Antibody replacements against ribosomal protein L29

The target was the 50S ribosomal protein L29 from Thermoplasma: MVKIMNDKMKELVRLSSESSALDRDIIEKQLEIKKRIMRVSGLISLYRIKKGSDPPVELLKIRDRLFNEYMKK

The starting antibody Fv, numbered sequentially along each chain, was: VH: EVQLVQSGAEVKKPGESLKISCQAFGYSFTSYLIEWIRQMPGQGLEWIGLIVPSYDLTNYNENFKGQATLSADKSSSTAYLQWSSLKASDTAMYFCARSGYIDSDEPDVVYWGQGTMVTVSS VL: DVVMTQTPLSLPVTPGEPASISCTSGQSRLNFLDDSFRHWYLQKPGQSPKLLIYKDSNRASGVPDRFSGSGSGTDFTLKISRVEAEDVGVYFCSQSSITTSTFGQGTKLEIK

All structures and binding outcomes here are computational predictions, and none came from an assay.

We began with heavy Val52→Gly and heavy Asp56→Glu, which together appeared to compromise predicted binding severely. In the starting design, our baseline, these CDR-H2 residues only grazed the target's Leu43 and Lys51, respectively. The variant had no reliable pose. Such light contacts hardly explained the loss, though glycine may have made the loop too flexible.

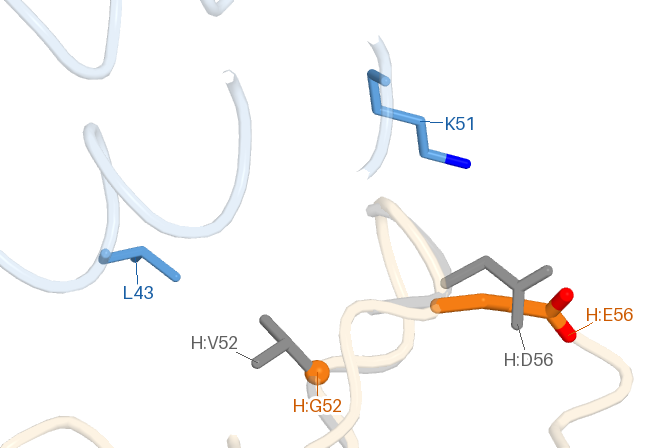
Heavy Val52→Gly and Asp56→Glu near target Leu43 and Lys51, with old side chains gray, new ones orange and target residues blue. Each close-up shows one of several predicted models, with close polar atoms joined by dashes; some don't hold up in repeat predictions, and the text doesn't count them.

Applied to the baseline, heavy Tyr55→Glu with heavy Ile102→Gln strongly disfavored modeled binding. Tyr55 had rested against the target's Tyr47, Pro56 and Leu59, with a backbone hydrogen bond to Lys51. Ile102, in CDR-H3, had lain against target Arg39 and Val40. Both replacements made a greasy contact polar, and either could have been why no convincing pose emerged.

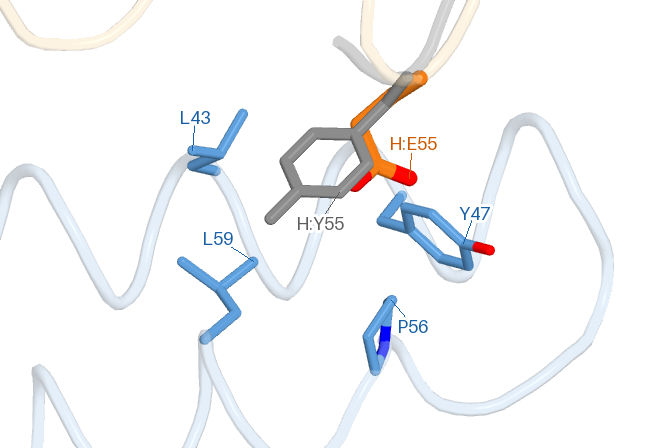
Heavy Tyr55→Glu beside target Leu43, Tyr47, Pro56 and Leu59.

The modeled complex suggested that heavy Gly100→Asp with heavy Tyr101→Met left binding about the same. Asp100 formed a salt bridge with target Arg39, which glycine had only brushed, while Met101 gave up the tyrosine's faint touch on Arg36. Backbone hydrogen bonds to target Arg36 and Lys35 disappeared elsewhere, perhaps offsetting the new charge pair. We kept the baseline.

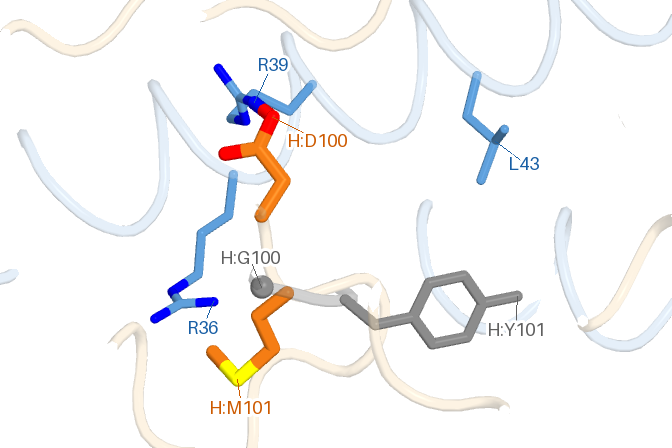
Heavy Gly100→Asp and Tyr101→Met with target Arg36, Arg39 and Leu43.

With heavy Ile102→Glu alone, the predicted interaction suffered badly. The isoleucine had packed on target Arg39 and Val40 and shared a backbone hydrogen bond with Arg36; the glutamate variant could not be placed reliably. An acid might seem a natural partner for those arginines, but this spot probably needed a nonpolar side chain, consistent with the earlier glutamine variant.

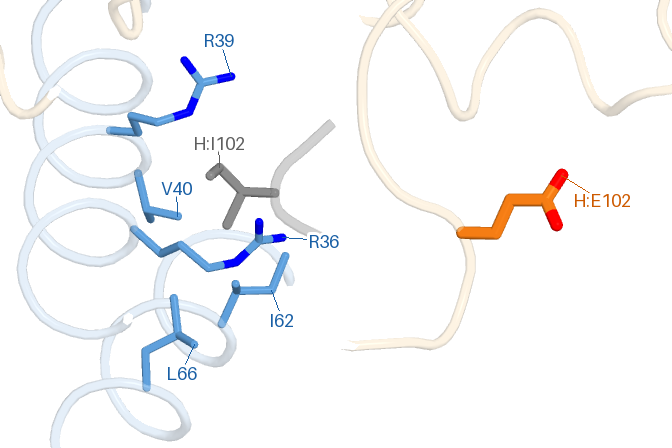
Heavy Ile102→Glu among target Arg36, Arg39, Val40, Ile62 and Leu66.

Next came heavy Ser104→Pro, and this variant was predicted to bind more strongly than the baseline. Serine had scarcely reached target Arg36, whereas proline nestled against Arg36, Ile62 and Leu66. Its ring presumably suited that hydrophobic patch and may also have stiffened CDR-H3. Heavy Ile102 lost its hydrogen bond to Arg36, but light Asp35 gained one to Arg39. This became the baseline.

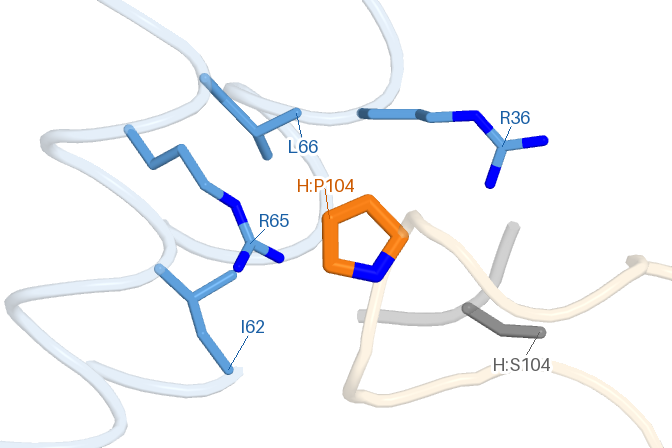
Heavy Ser104→Pro with target Arg36, Ile62, Arg65 and Leu66.

In the calculations, heavy Asp108→Trp with light Asp35→Ile appeared to weaken binding greatly. The tryptophan settled against target Arg39. The isoleucine kept the aspartate's contact with target Met38 and picked up Lys35, but let go of Arg39, and light Ser96 lost its backbone hydrogen bond to that arginine too. Disturbing the bonds around Arg39 was a plausible cause, though neither replacement was tested alone.

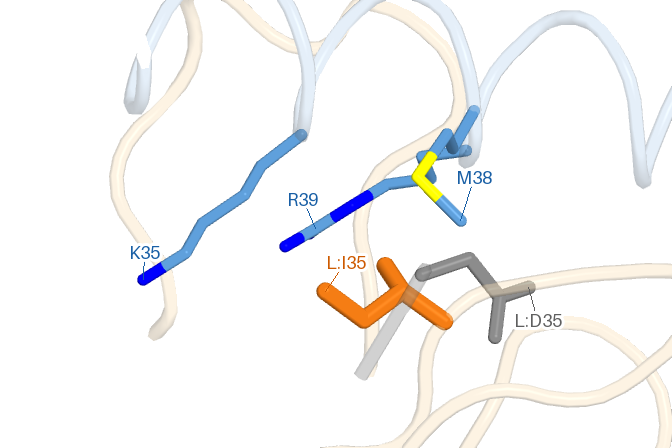
Light Asp35→Ile beside target Lys35, Met38 and Arg39.

Introduced into the baseline, light Ser36→Glu with light Ser96→Gly heavily disfavored predicted binding. The serines had made backbone hydrogen bonds to target Lys35 and Arg39, respectively. Glu36 formed salt bridges with both, but sat close to the target's like-charged Glu32, and Gly96 made no lasting contact. The pose shifted, and light Asp35 also lost its bond to Arg39. The new salt bridges evidently did not compensate.

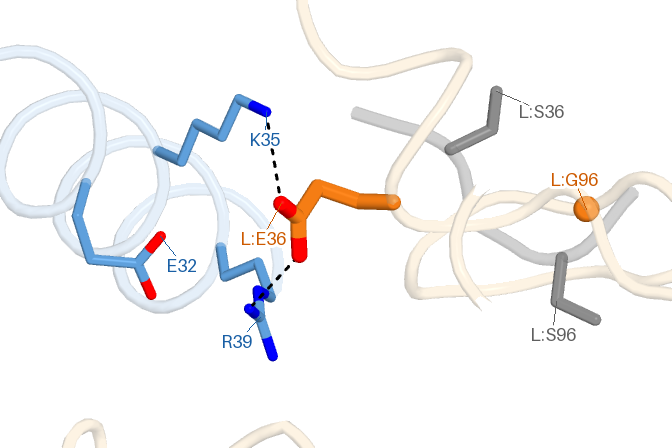
Light Ser36→Glu and Ser96→Gly with target Glu32, Lys35 and Arg39.

Modeling suggested that heavy Val52→Pro loosened binding drastically. In this baseline the valine packed against target Leu43, and with proline no dependable pose remained. Proline restricts the backbone and lacks an amide hydrogen, so it may have distorted the base of CDR-H2. Like the glycine variant, it hinted that backbone shape mattered here.

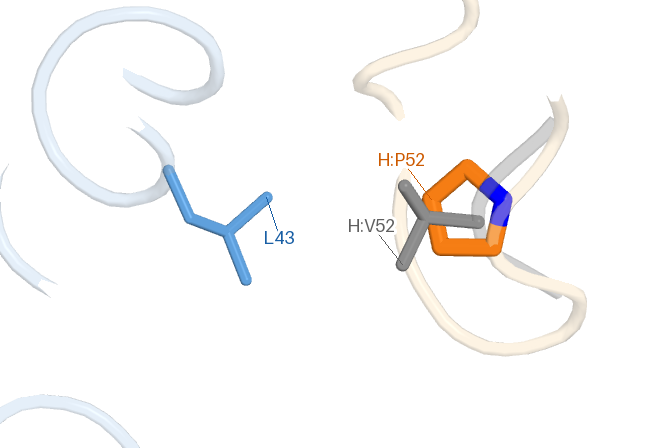
Heavy Val52→Pro next to target Leu43.

For heavy Leu57→Glu with light Asp34→Ser, the computed interaction deteriorated sharply. Leu57 had been tucked among target Leu46, Tyr47, Lys50 and Lys51, and Asp34 had formed a salt bridge with Lys35. The variant found no trustworthy pose. Burying a charge against leucine and tyrosine would be costly even with lysines nearby, but this trial could not separate that from the missing salt bridge.

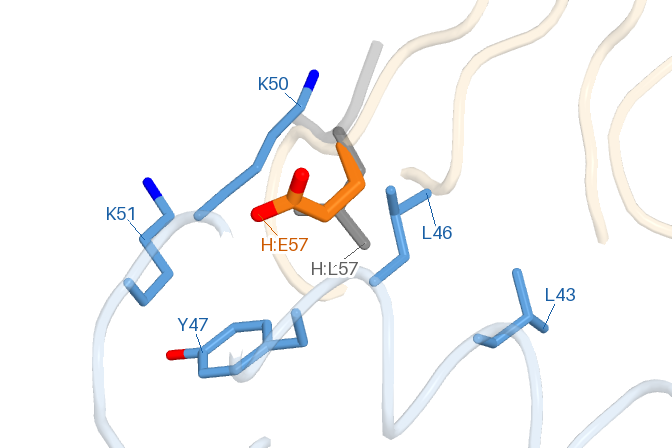
Heavy Leu57→Glu among target Leu43, Leu46, Tyr47, Lys50 and Lys51.

We then came to light Ser97→Glu, a variant expected to bind less strongly than the baseline. Old and new side chains in this CDR-L3 position both only skimmed target Arg39. The differences lay nearby, where light Asp35 and Ser96 lost their backbone hydrogen bonds to it. The glutamate seemed to unsettle those bonds without supplying a salt bridge.

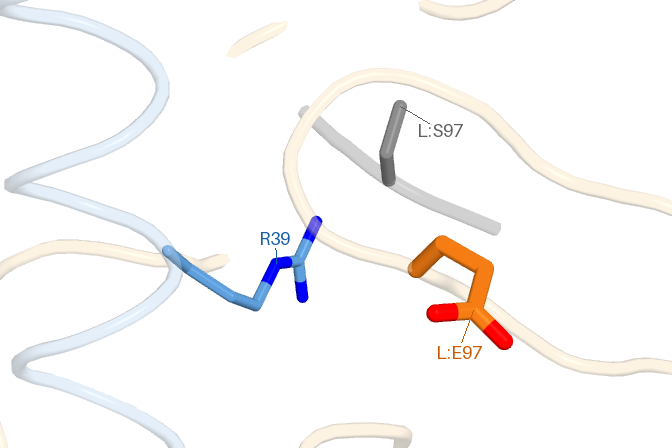
Light Ser97→Glu near target Arg39.

According to the predictions, heavy Pro107→Asp with light Phe37→Tyr appeared to boost binding. Tyrosine preserved the ring's packing on target Lys35 and Arg39 and added a hydrogen bond to Glu32, a natural use for its hydroxyl. Heavy position 107 had no steady contact before or after, although heavy Asp103 gained a backbone hydrogen bond to target Arg36. The credit could not be divided, and both replacements entered the baseline.

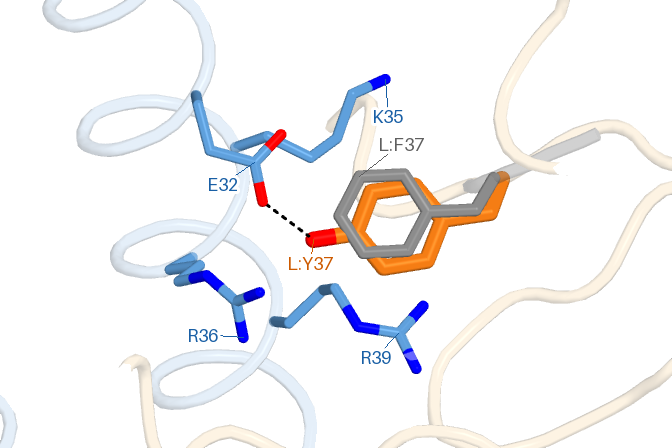
Light Phe37→Tyr with target Glu32, Lys35, Arg36 and Arg39.

On that baseline, heavy Thr58→Tyr with heavy Tyr101→Phe was essentially neutral for predicted binding. Position 58 kept its backbone hydrogen bond to target Lys50, apparently regardless of side chain. Phe101 packed on target Leu43 as the tyrosine had, and added a backbone hydrogen bond to Arg39 with no evident benefit. Neither replacement was retained.

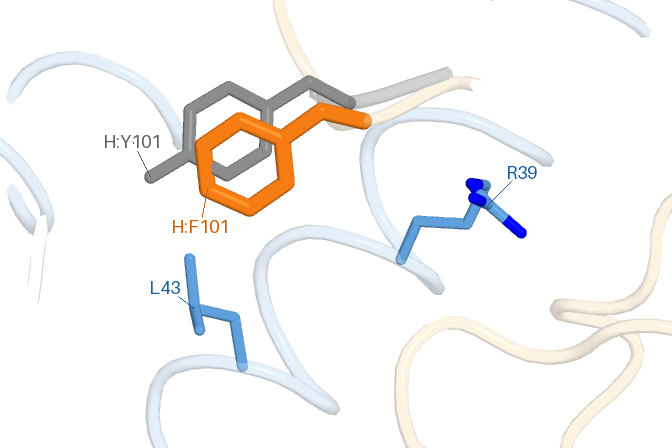
Heavy Tyr101→Phe beside target Arg39 and Leu43.

The model indicated that heavy Val52→Ile with light Asp35→Trp changed binding little. Isoleucine touched target Leu43 more lightly than valine, but its similar branching probably preserved the loop. Trp35 spread over target Lys35, Met38 and Arg39 and, unlike the earlier isoleucine there, kept the backbone hydrogen bond to Arg39. Light Asp34 and Ser36 lost their bonds to Lys35, perhaps cancelling any gain. The baseline stood.

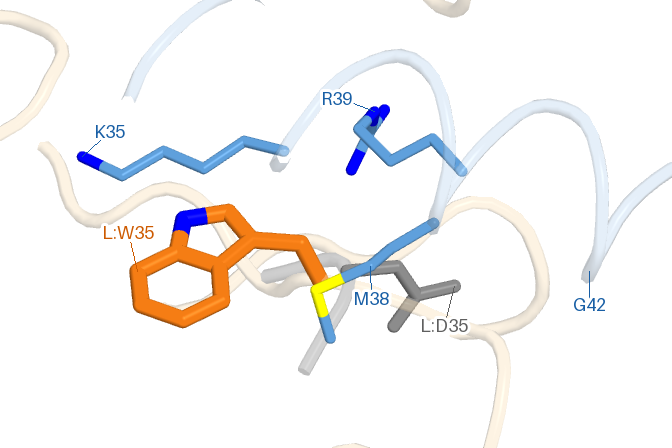
Light Asp35→Trp with target Lys35, Met38, Arg39 and Gly42.

With heavy Pro104→Gln and light Thr99→Leu, the predicted interaction suffered greatly. Leu99 packed on target Leu46 as threonine had, but Gln104 abandoned the proline's contacts with Arg36 and Leu66. The pose moved, breaking bonds to target Lys35, Arg36 and Lys50. Given the earlier gain from proline alone, its removal was the likelier cause.

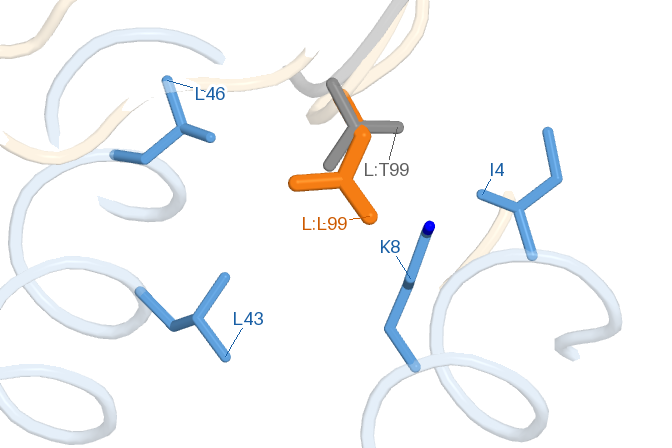
Light Thr99→Leu with target Ile4, Lys8, Leu43 and Leu46.

The variant carrying heavy Asp56→Leu and heavy Tyr101→Arg was computed to bind more strongly than the baseline. Their own contacts did not explain this: Leu56 lost the aspartate's backbone hydrogen bond to target Lys51, and Arg101 left Leu43 without finding a steady partner. However, heavy Asp103 regained packing on target Ile62, and Pro104 added contact with Val40 and a backbone hydrogen bond to Arg36. CDR-H3 may have seated better. Both replacements joined the baseline.

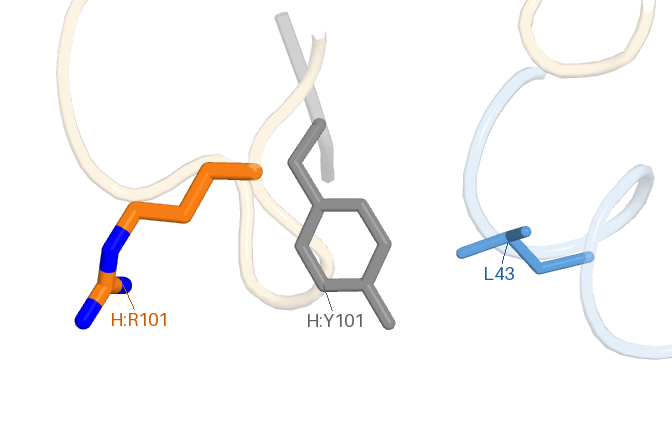
Heavy Tyr101→Arg near target Leu43.

In the computed comparison, light Asp34→Ser with light Ser96→Asn appeared to be neutral. Ser34 gave up the salt bridge to target Lys35, while Asn96 maintained the backbone hydrogen bond to Arg39. That salt bridge thus looked dispensable, pointing to heavy Leu57→Glu as the likelier problem in the earlier pairing. The baseline was unchanged.

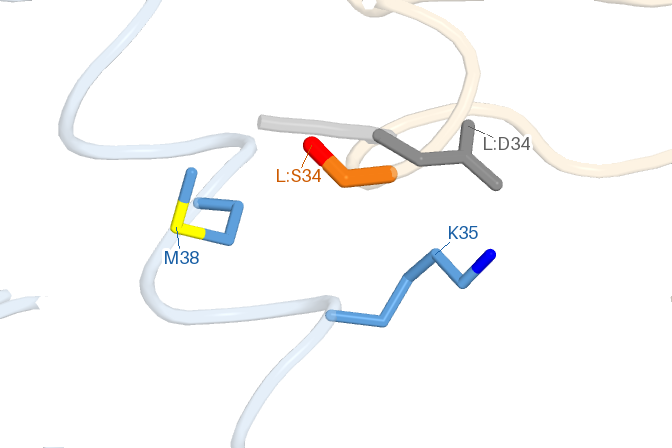
Light Asp34→Ser beside target Lys35 and Met38.

The best design therefore carried heavy Asp56→Leu, Tyr101→Arg, Ser104→Pro and Pro107→Asp, plus light Phe37→Tyr. It was predicted to bind far better than the starting design, with a confidently modeled interface.

Its sequence was: VH: EVQLVQSGAEVKKPGESLKISCQAFGYSFTSYLIEWIRQMPGQGLEWIGLIVPSYLLTNYNENFKGQATLSADKSSSTAYLQWSSLKASDTAMYFCARSGRIDPDEDDVVYWGQGTMVTVSS VL: DVVMTQTPLSLPVTPGEPASISCTSGQSRLNFLDDSYRHWYLQKPGQSPKLLIYKDSNRASGVPDRFSGSGSGTDFTLKISRVEAEDVGVYFCSQSSITTSTFGQGTKLEIK

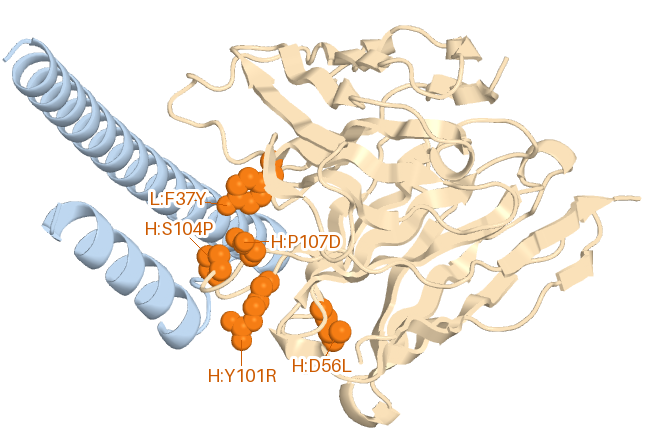
The final complex, with the target pale blue, the binder pale orange and side chains differing from the start as orange spheres.

What did this largely helical site want? The predictions favored nonpolar packing despite its many positive charges: an aromatic heavy Tyr55 against target Tyr47, Pro56 and Leu59, an aliphatic heavy Leu57 against Leu46 and Tyr47, and a hydrophobic heavy Ile102, which ended up on Leu43. They favored proline at heavy 104, against target Arg36, Val40 and Leu66, and valine or isoleucine at heavy 52.

On the light chain, they favored Tyr37 lying across target Lys35 and Arg39 while bonding to Glu32, and residues at 35 and 96 that preserved the backbone hydrogen bonds to Arg39. In the final model, heavy Asp103, Asp107 and Asp108 paired with target Arg65, Arg36 and Arg39, respectively, though their individual worth was untested.

The predictions argued against polar side chains at the hydrophobic anchors, proline and probably glycine at heavy 52, and adding acids merely because a lysine or arginine was near. No trial that introduced a glutamate improved modeled binding, and the favored designs combined close packing with intact bonds around Arg39.